Researcher: An arginine on a target loop sits among an antibody's tryptophan, aspartate and arginine side chains. The target is a PPPDE domain-containing protein from Orbiliaceae, and the binder is an Fv.

Target sequence: MTSSISLIIYNGGLFKDHWSLFIPTIGEDIGYRLHATGDLRTGFEFELIERYDLENTNRRHTKQFLSEITDVDRVIQVARQTPTPGPSLRSTSYDGPKVRLYQQRNCQDWVIDVLEALESEELVQAGTRSQVKTQS

Starting Fv: VH: QVQLVQSGAEVKKPGASVKVSCKASGYTTADNSVNWMRQAPGQGLEWMGWINENNGQTKYADKFQGRVTFTLDTSISTAYMELSRLRSDDTAVYYCARPGGLGIPLGYWGQGTLVTVSS VL: DVVMTQSPLSLPVTLGQPASISCRSSQSVVNNLGFNMLHWYLQKPGQSPQLLIYKASDRFSGVPDRFSGSGSGTDFTLKISRVEAEDVGVYYCMQRNKIPDTFGQGTKLEIK

Predicted structure:
């Protein structure tokens, strides 16, 4: 029995889009959602939702197929073990010169790290990580 | 250790509403759902729906759509089920339940709340 | 809706003897990941239901190994290898592969 993993992209408006990984369990629209939740100020934590309903959300999103998978438990374990980004954003009340933060990492970077780890263990099809490019 | 404690028994007249609370203690997580079931006297179990603690998504069984509302107060780790326009056949013990872990459905149950609807 | 049919509905058993409960679903309960989304609960007299077996065959934490589950697709069995007094109650199967989640009608296990 094979299943799939997809990228779900939520429109961020003025901010970068939020990314999550989705593995359907009931039909195409209910299943596992895996993401790094949080923000640049507080940092991110891994979150798994088991019966997430893609159709019952008030946020615009798109779904991009990434790969077939066969070992869902290991896929989830790799995602859970993948480090989430820590805090990196300074206060929004900062009144000095704009400071470049070339090392800010977010939920998109976490997804890339997960896909790299999954590909390295052959848990997803070769080339899966290269389908996805983070926003700069 | 997750523990679910529900509000006490209630007696209602037909046409009224009831709101049952379900407070989690010992452990709370944003990645779980709270499910609601009921059991009429001498009858089996009936699933009513769920609410996702992370984002407030609800799914209601069609039978209850339009009469039941699930809500959350995350500041006190409490879920609520409100059933309106009560009838005598809504007399039942109402249960909340949470998953027992990844892939483990309905592992933790509240003690049940008897709601009696009598004219 | 997926109809869950249990048999027998009443199960008198001699203490220390095995017991077997059947559950049949009107549709396959195998999800997209290949798991049997069929679960077994025990409701002891005056208590809330408690999970025994999930995904057809996995024992929940704290459940004695005299309880075992088997089956796939639409036909499932719960077995108790040696019934004890504390096993008295009503056993339910439940599926979570299709919404709404549905329970069997229950099997009342009694010591005769």

Modeller: That arginine is R51, which lies against H:W50 and L:R96 and forms a salt bridge with L:D101. H: and L: mark the binder's heavy and light chains, target residues have no prefix, and numbering is sequential along each chain. Every structure and outcome here is a computed prediction, not a measurement.

Researcher: H:D31 only grazes L48, I49 and E50. How is binding affected by H:D31E?

Modeller: It isn't, really, in the prediction, so the start remains our working design. Glutamate grazes the same residues, and its extra length seems to add nothing.

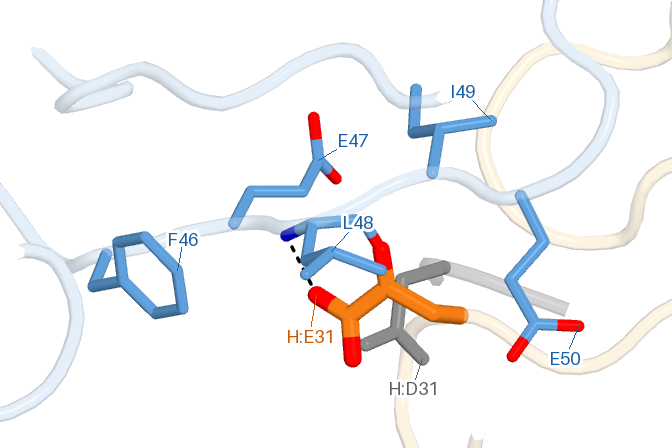
H:D31E near L48, I49 and E50, with the old side chain gray, the new one orange and target residues blue. The close-ups each come from a single predicted structure, whose polar contacts are dashed; the description keeps to bonds found in a majority of the models.

Researcher: L:N31 lightly brushes M1 and T25. What's the verdict on L:N31Y?

Modeller: Unfavorable: weaker predicted binding, so asparagine stays. The variant has no reliably modelled placement. The ring may be too bulky, but there are no contacts to confirm that.

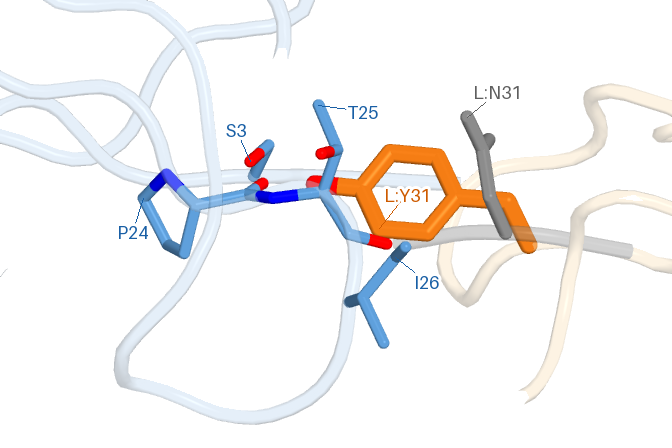
L:N31Y near P24, T25 and I26, with the variant laid onto the earlier pose.

Researcher: H:L102 rests against Y32, L48 and I76. Is H:L102T a stronger or weaker binder than the working design?

Modeller: Weaker, as modelled, and its position on the target becomes uncertain. Threonine is shorter and more polar, so it probably covers this hydrophobic patch poorly. Leucine stays.

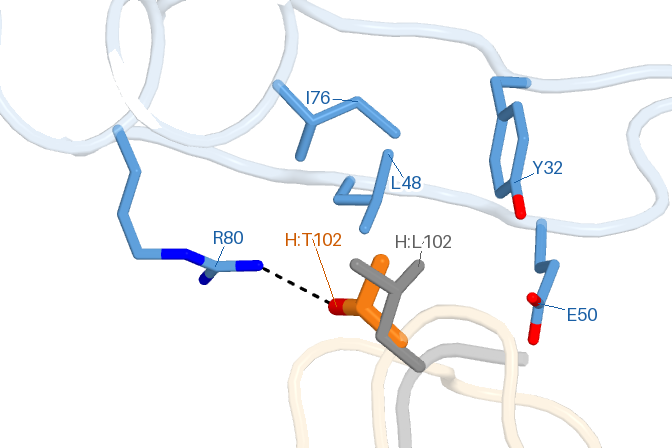
H:L102T beside Y32, L48 and I76.

Researcher: H:A30 makes no lasting target contact. Does H:A30D improve or worsen binding?

Modeller: It improves predicted binding and enters the working design. The aspartate forms a salt bridge with R80, likely giving CDR-H1 an anchor that a methyl group cannot. L:N32 also gains a hydrogen bond to the T25 backbone.

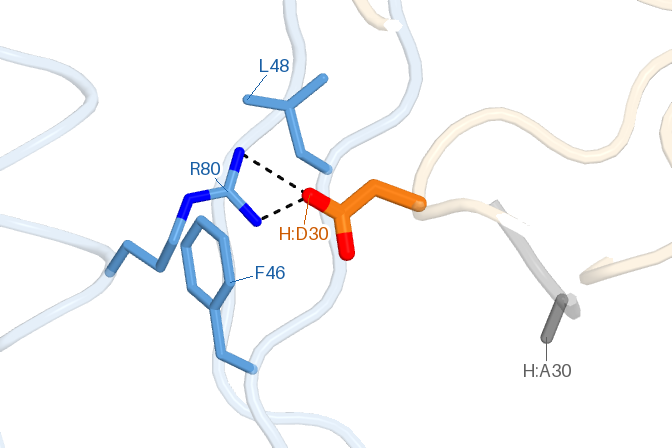
H:A30D near F46, L48 and R80, with the old binder laid onto the new pose.

Researcher: H:G103 hydrogen-bonds to E50 through its backbone. What does H:G103A do to binding?

Modeller: Little, by the prediction, so glycine stays. Alanine keeps the backbone bond, and its methyl group appears tolerated without helping.

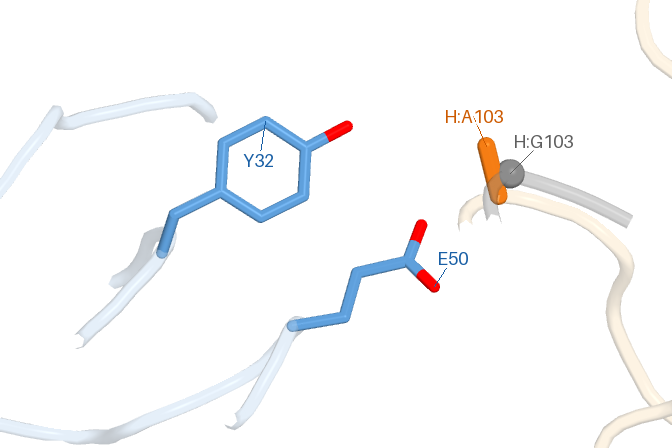
H:G103A beside Y32 and E50.

Researcher: H:T29, in CDR-H1, has no consistent target partner. What's the verdict on H:T29Y?

Modeller: Favorable: stronger computed binding, and the edit is kept. Tyrosine lies against E50 and hydrogen-bonds to it, while H:D31 settles against I49 and H:Q57 loses its packing with N56. The long ring and its hydroxyl probably span a gap that threonine cannot.

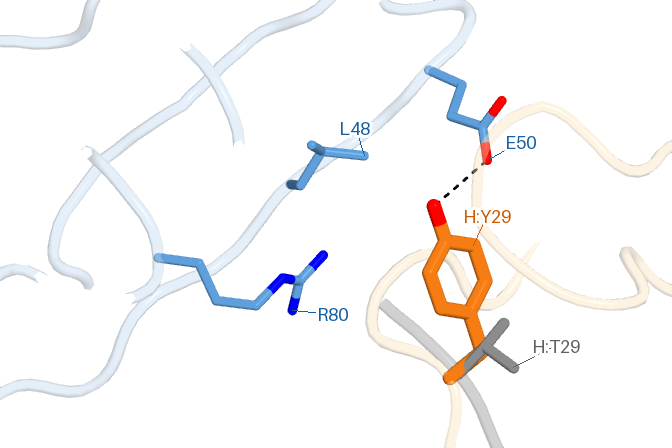
H:T29Y near L48, E50 and R80.

Researcher: In CDR-H2, H:N55 just skims I49 and Y52. Is H:N55E stronger or weaker?

Modeller: Stronger in the prediction, so it carries forward. Glutamate forms a salt bridge with R33, hydrogen-bonds to Y52 and T57, and leans on Y52. Packing along L48 to E50 is added from CDR-H1 and CDR-H2, though H:L102, L:N32 and L:L33 lose some contact. Pairing with R33 plausibly outweighs those losses.

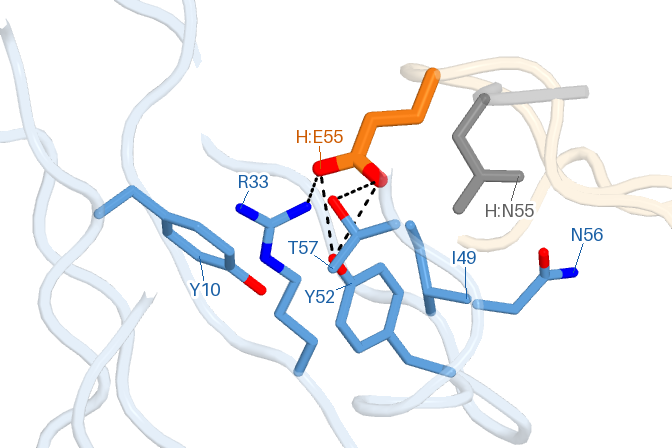
H:N55E among R33, Y52 and T57.

Researcher: H:Q57 lies against Y52, D53 and N56 and hydrogen-bonds to the D53 and N56 backbone. Does H:Q57S improve or worsen binding?

Modeller: Neither; it is modelled as neutral, and glutamine stays. Serine only brushes Y52 and N56, and H:E55 loses its bond to T57. The lost contacts apparently matter less than they look.

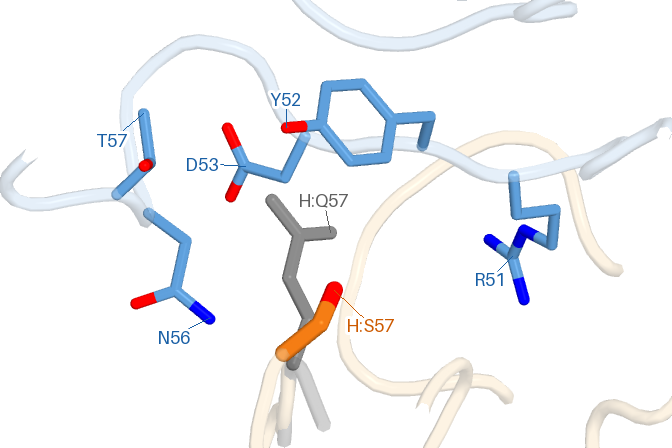
H:Q57S beside Y52, D53 and N56.

Researcher: H:Y29 now touches L48 as well as bonding to E50. How is binding affected by H:Y29S?

Modeller: Negatively, as computed, so tyrosine stays. Serine finds no stable contact, H:D31 loses its packing against I49 and E50, and H:G103 loses its bond to E50. Like threonine, serine seems too short, and the ring may also support neighbouring contacts.

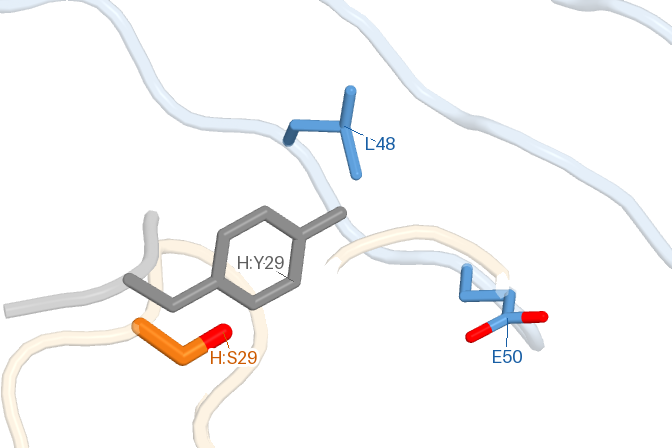
H:Y29S near L48 and E50.

Researcher: H:E55 engages R33, Y52 and T57. What's the verdict on H:E55Y?

Modeller: Indifferent: no real predicted change, so glutamate stays. Tyrosine makes no lasting contact, but H:E53 takes up a salt bridge with R33 and touches I49. That may compensate, suggesting that R33's acidic partner can come from different positions.

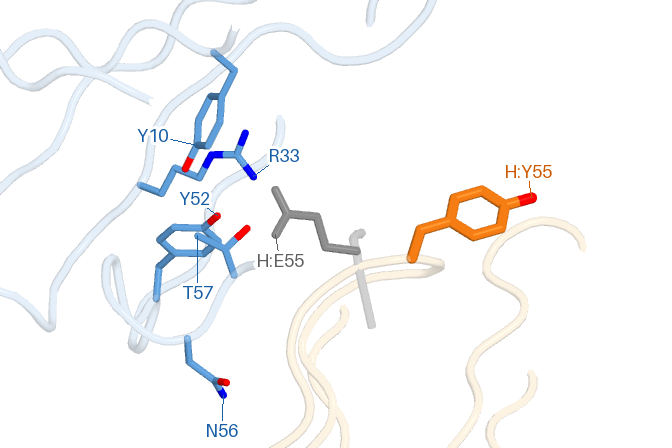
H:E55Y near R33, Y52 and T57.

Researcher: H:D31 now sits against I49 and E50 and bonds to the E50 backbone, despite their like charges. Is H:D31S stronger or weaker?

Modeller: Weaker, as modelled, so aspartate stays. Serine only grazes L48 and E50, and H:Y29 loses L48. The fit probably outweighs the repulsion. Glutamate is tolerated in the starting design, where this position makes little contact.

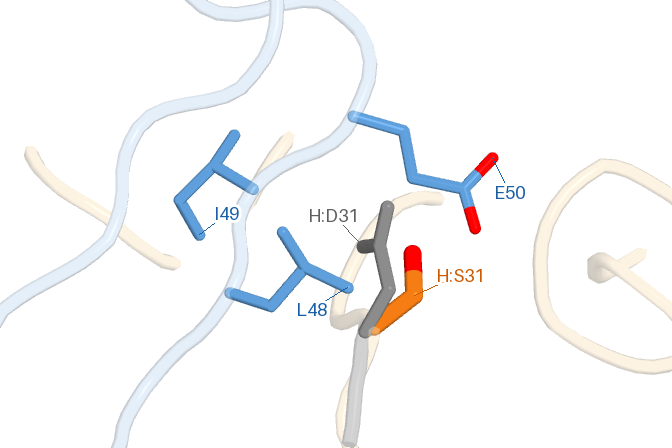
H:D31S beside L48, I49 and E50.

Researcher: H:E53 is near the like-charged E47, H:N54 hydrogen-bonds to H35 and E47, and L:R96 presses against the like-charged R51. Does H:E53S/H:N54D/L:R96G improve or worsen binding?

Modeller: It improves predicted binding, and all three edits are kept. H:S53 hydrogen-bonds to E47. H:D54 meets I49 and forms a salt bridge with R33, though it brings its own charge near E47. L:G96 scarcely reaches I26 and R51, and R51 gains a hydrogen bond from H:N35. Relieved repulsion and new charge pairing are plausible reasons, but no single edit can take the credit.

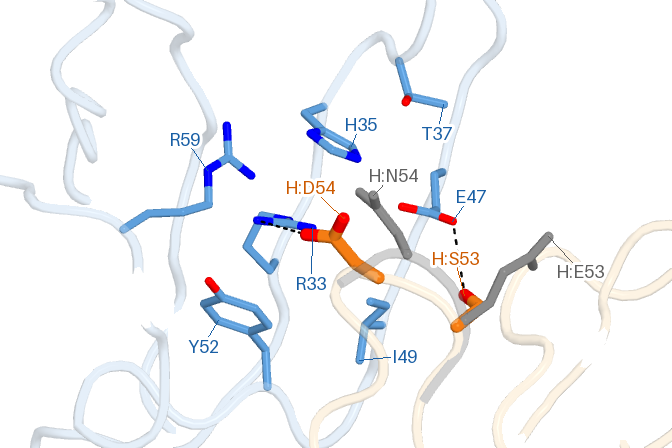
H:E53S/H:N54D among R33, H35, E47 and I49.

Researcher: L:N32 rests on P24 and T25 and bonds to the T25 and G27 backbone. How does L:N32Y affect binding?

Modeller: Hardly at all in the prediction, so asparagine stays. Tyrosine spreads across P24 to E28 and keeps the backbone-to-backbone bond with T25, but loses the side-chain hydrogen bonds. The trade seems roughly even.

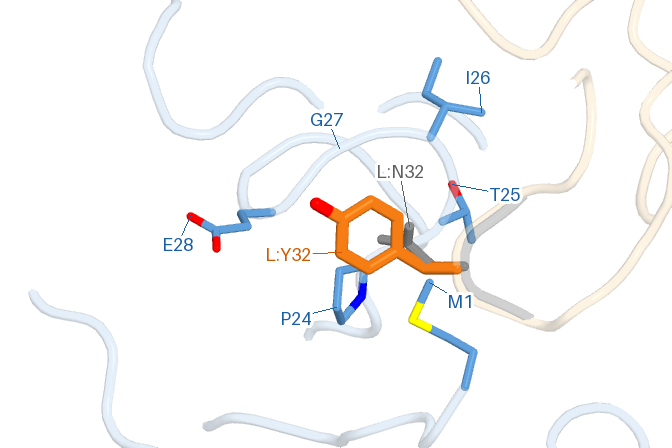
L:N32Y along P24, T25, I26, G27 and E28.

Researcher: H:N52 sits against I49. What's the verdict on H:N52R?

Modeller: Unfavorable: weaker binding is expected, so asparagine stays. Arginine keeps I49, reaches R51 and bonds to its backbone, but H:N35 loses its bond to R51 and H:Q57 its packing with D53. Crowding R51 with another positive charge is the likely cost.

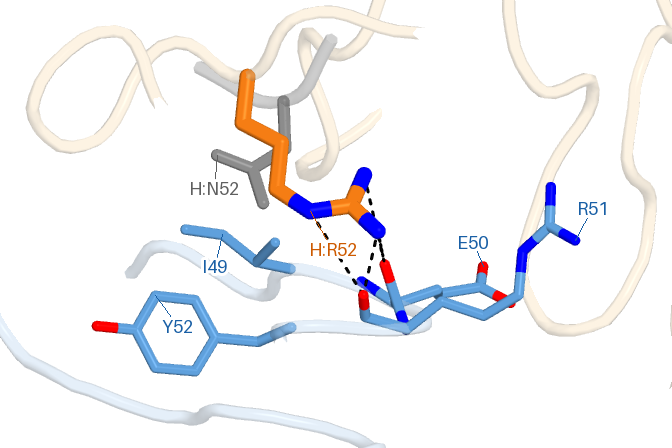
H:N52R beside I49 and R51.

Researcher: H:Q57 still contacts Y52, D53 and N56. Is H:Q57N stronger or weaker than the working design?

Modeller: Neither; it is predicted about on par, and glutamine stays. The shorter amide packs only against Y52 but keeps the bonds to the D53 and N56 backbone. Together with serine, it suggests a tolerant position.

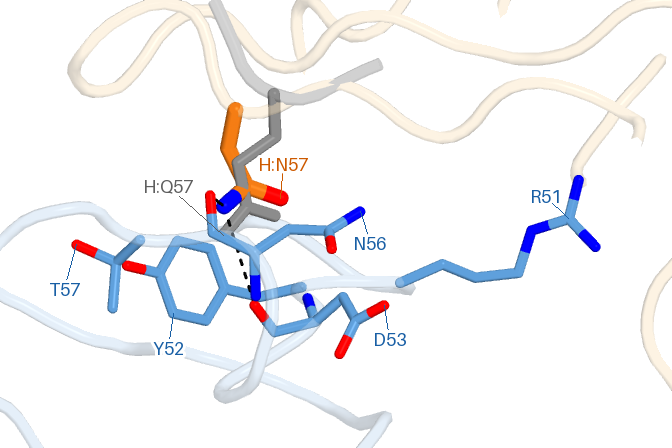
H:Q57N near Y52, D53 and N56.

Researcher: Which design is best overall?

Modeller: The one carrying H:T29Y/H:A30D/H:E53S/H:N54D/H:N55E/L:R96G. Its predicted binding is far better than the start's, and its interface is modelled with confidence.

Final Fv: VH: QVQLVQSGAEVKKPGASVKVSCKASGYTYDDNSVNWMRQAPGQGLEWMGWINSDEGQTKYADKFQGRVTFTLDTSISTAYMELSRLRSDDTAVYYCARPGGLGIPLGYWGQGTLVTVSS VL: DVVMTQSPLSLPVTLGQPASISCRSSQSVVNNLGFNMLHWYLQKPGQSPQLLIYKASDRFSGVPDRFSGSGSGTDFTLKISRVEAEDVGVYYCMQGNKIPDTFGQGTKLEIK

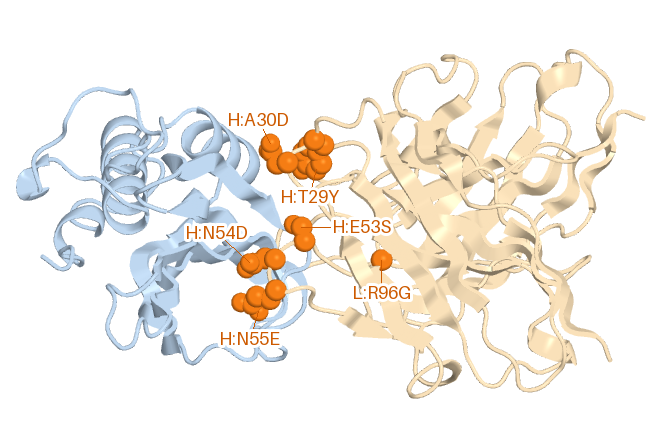
The final complex, with the target pale blue, the binder pale orange and side chains that differ from the start as orange spheres.

Researcher: What does this target want from a binder?

Modeller: The predictions favor acidic partners for its arginines: H:D30 for R80, L:D101 for R51, and a CDR-H2 acid for R33. In the final design H:D54 fills that last role, while H:E55 pairs with R59. Along L48 to E50, they favor a long aromatic side chain at H:Y29 and aspartate over serine at H:D31. The patch around Y32 and I76 suits the hydrophobic H:L102. H:W50 and L:L33 also supply packing, though no variant tests them.

H:Q57, H:G103 and L:N32 tolerate the replacements tried. The predictions argue against small polar replacements for H:Y29 or H:L102, a bulky ring in place of L:N31, and positive charge crowding R51.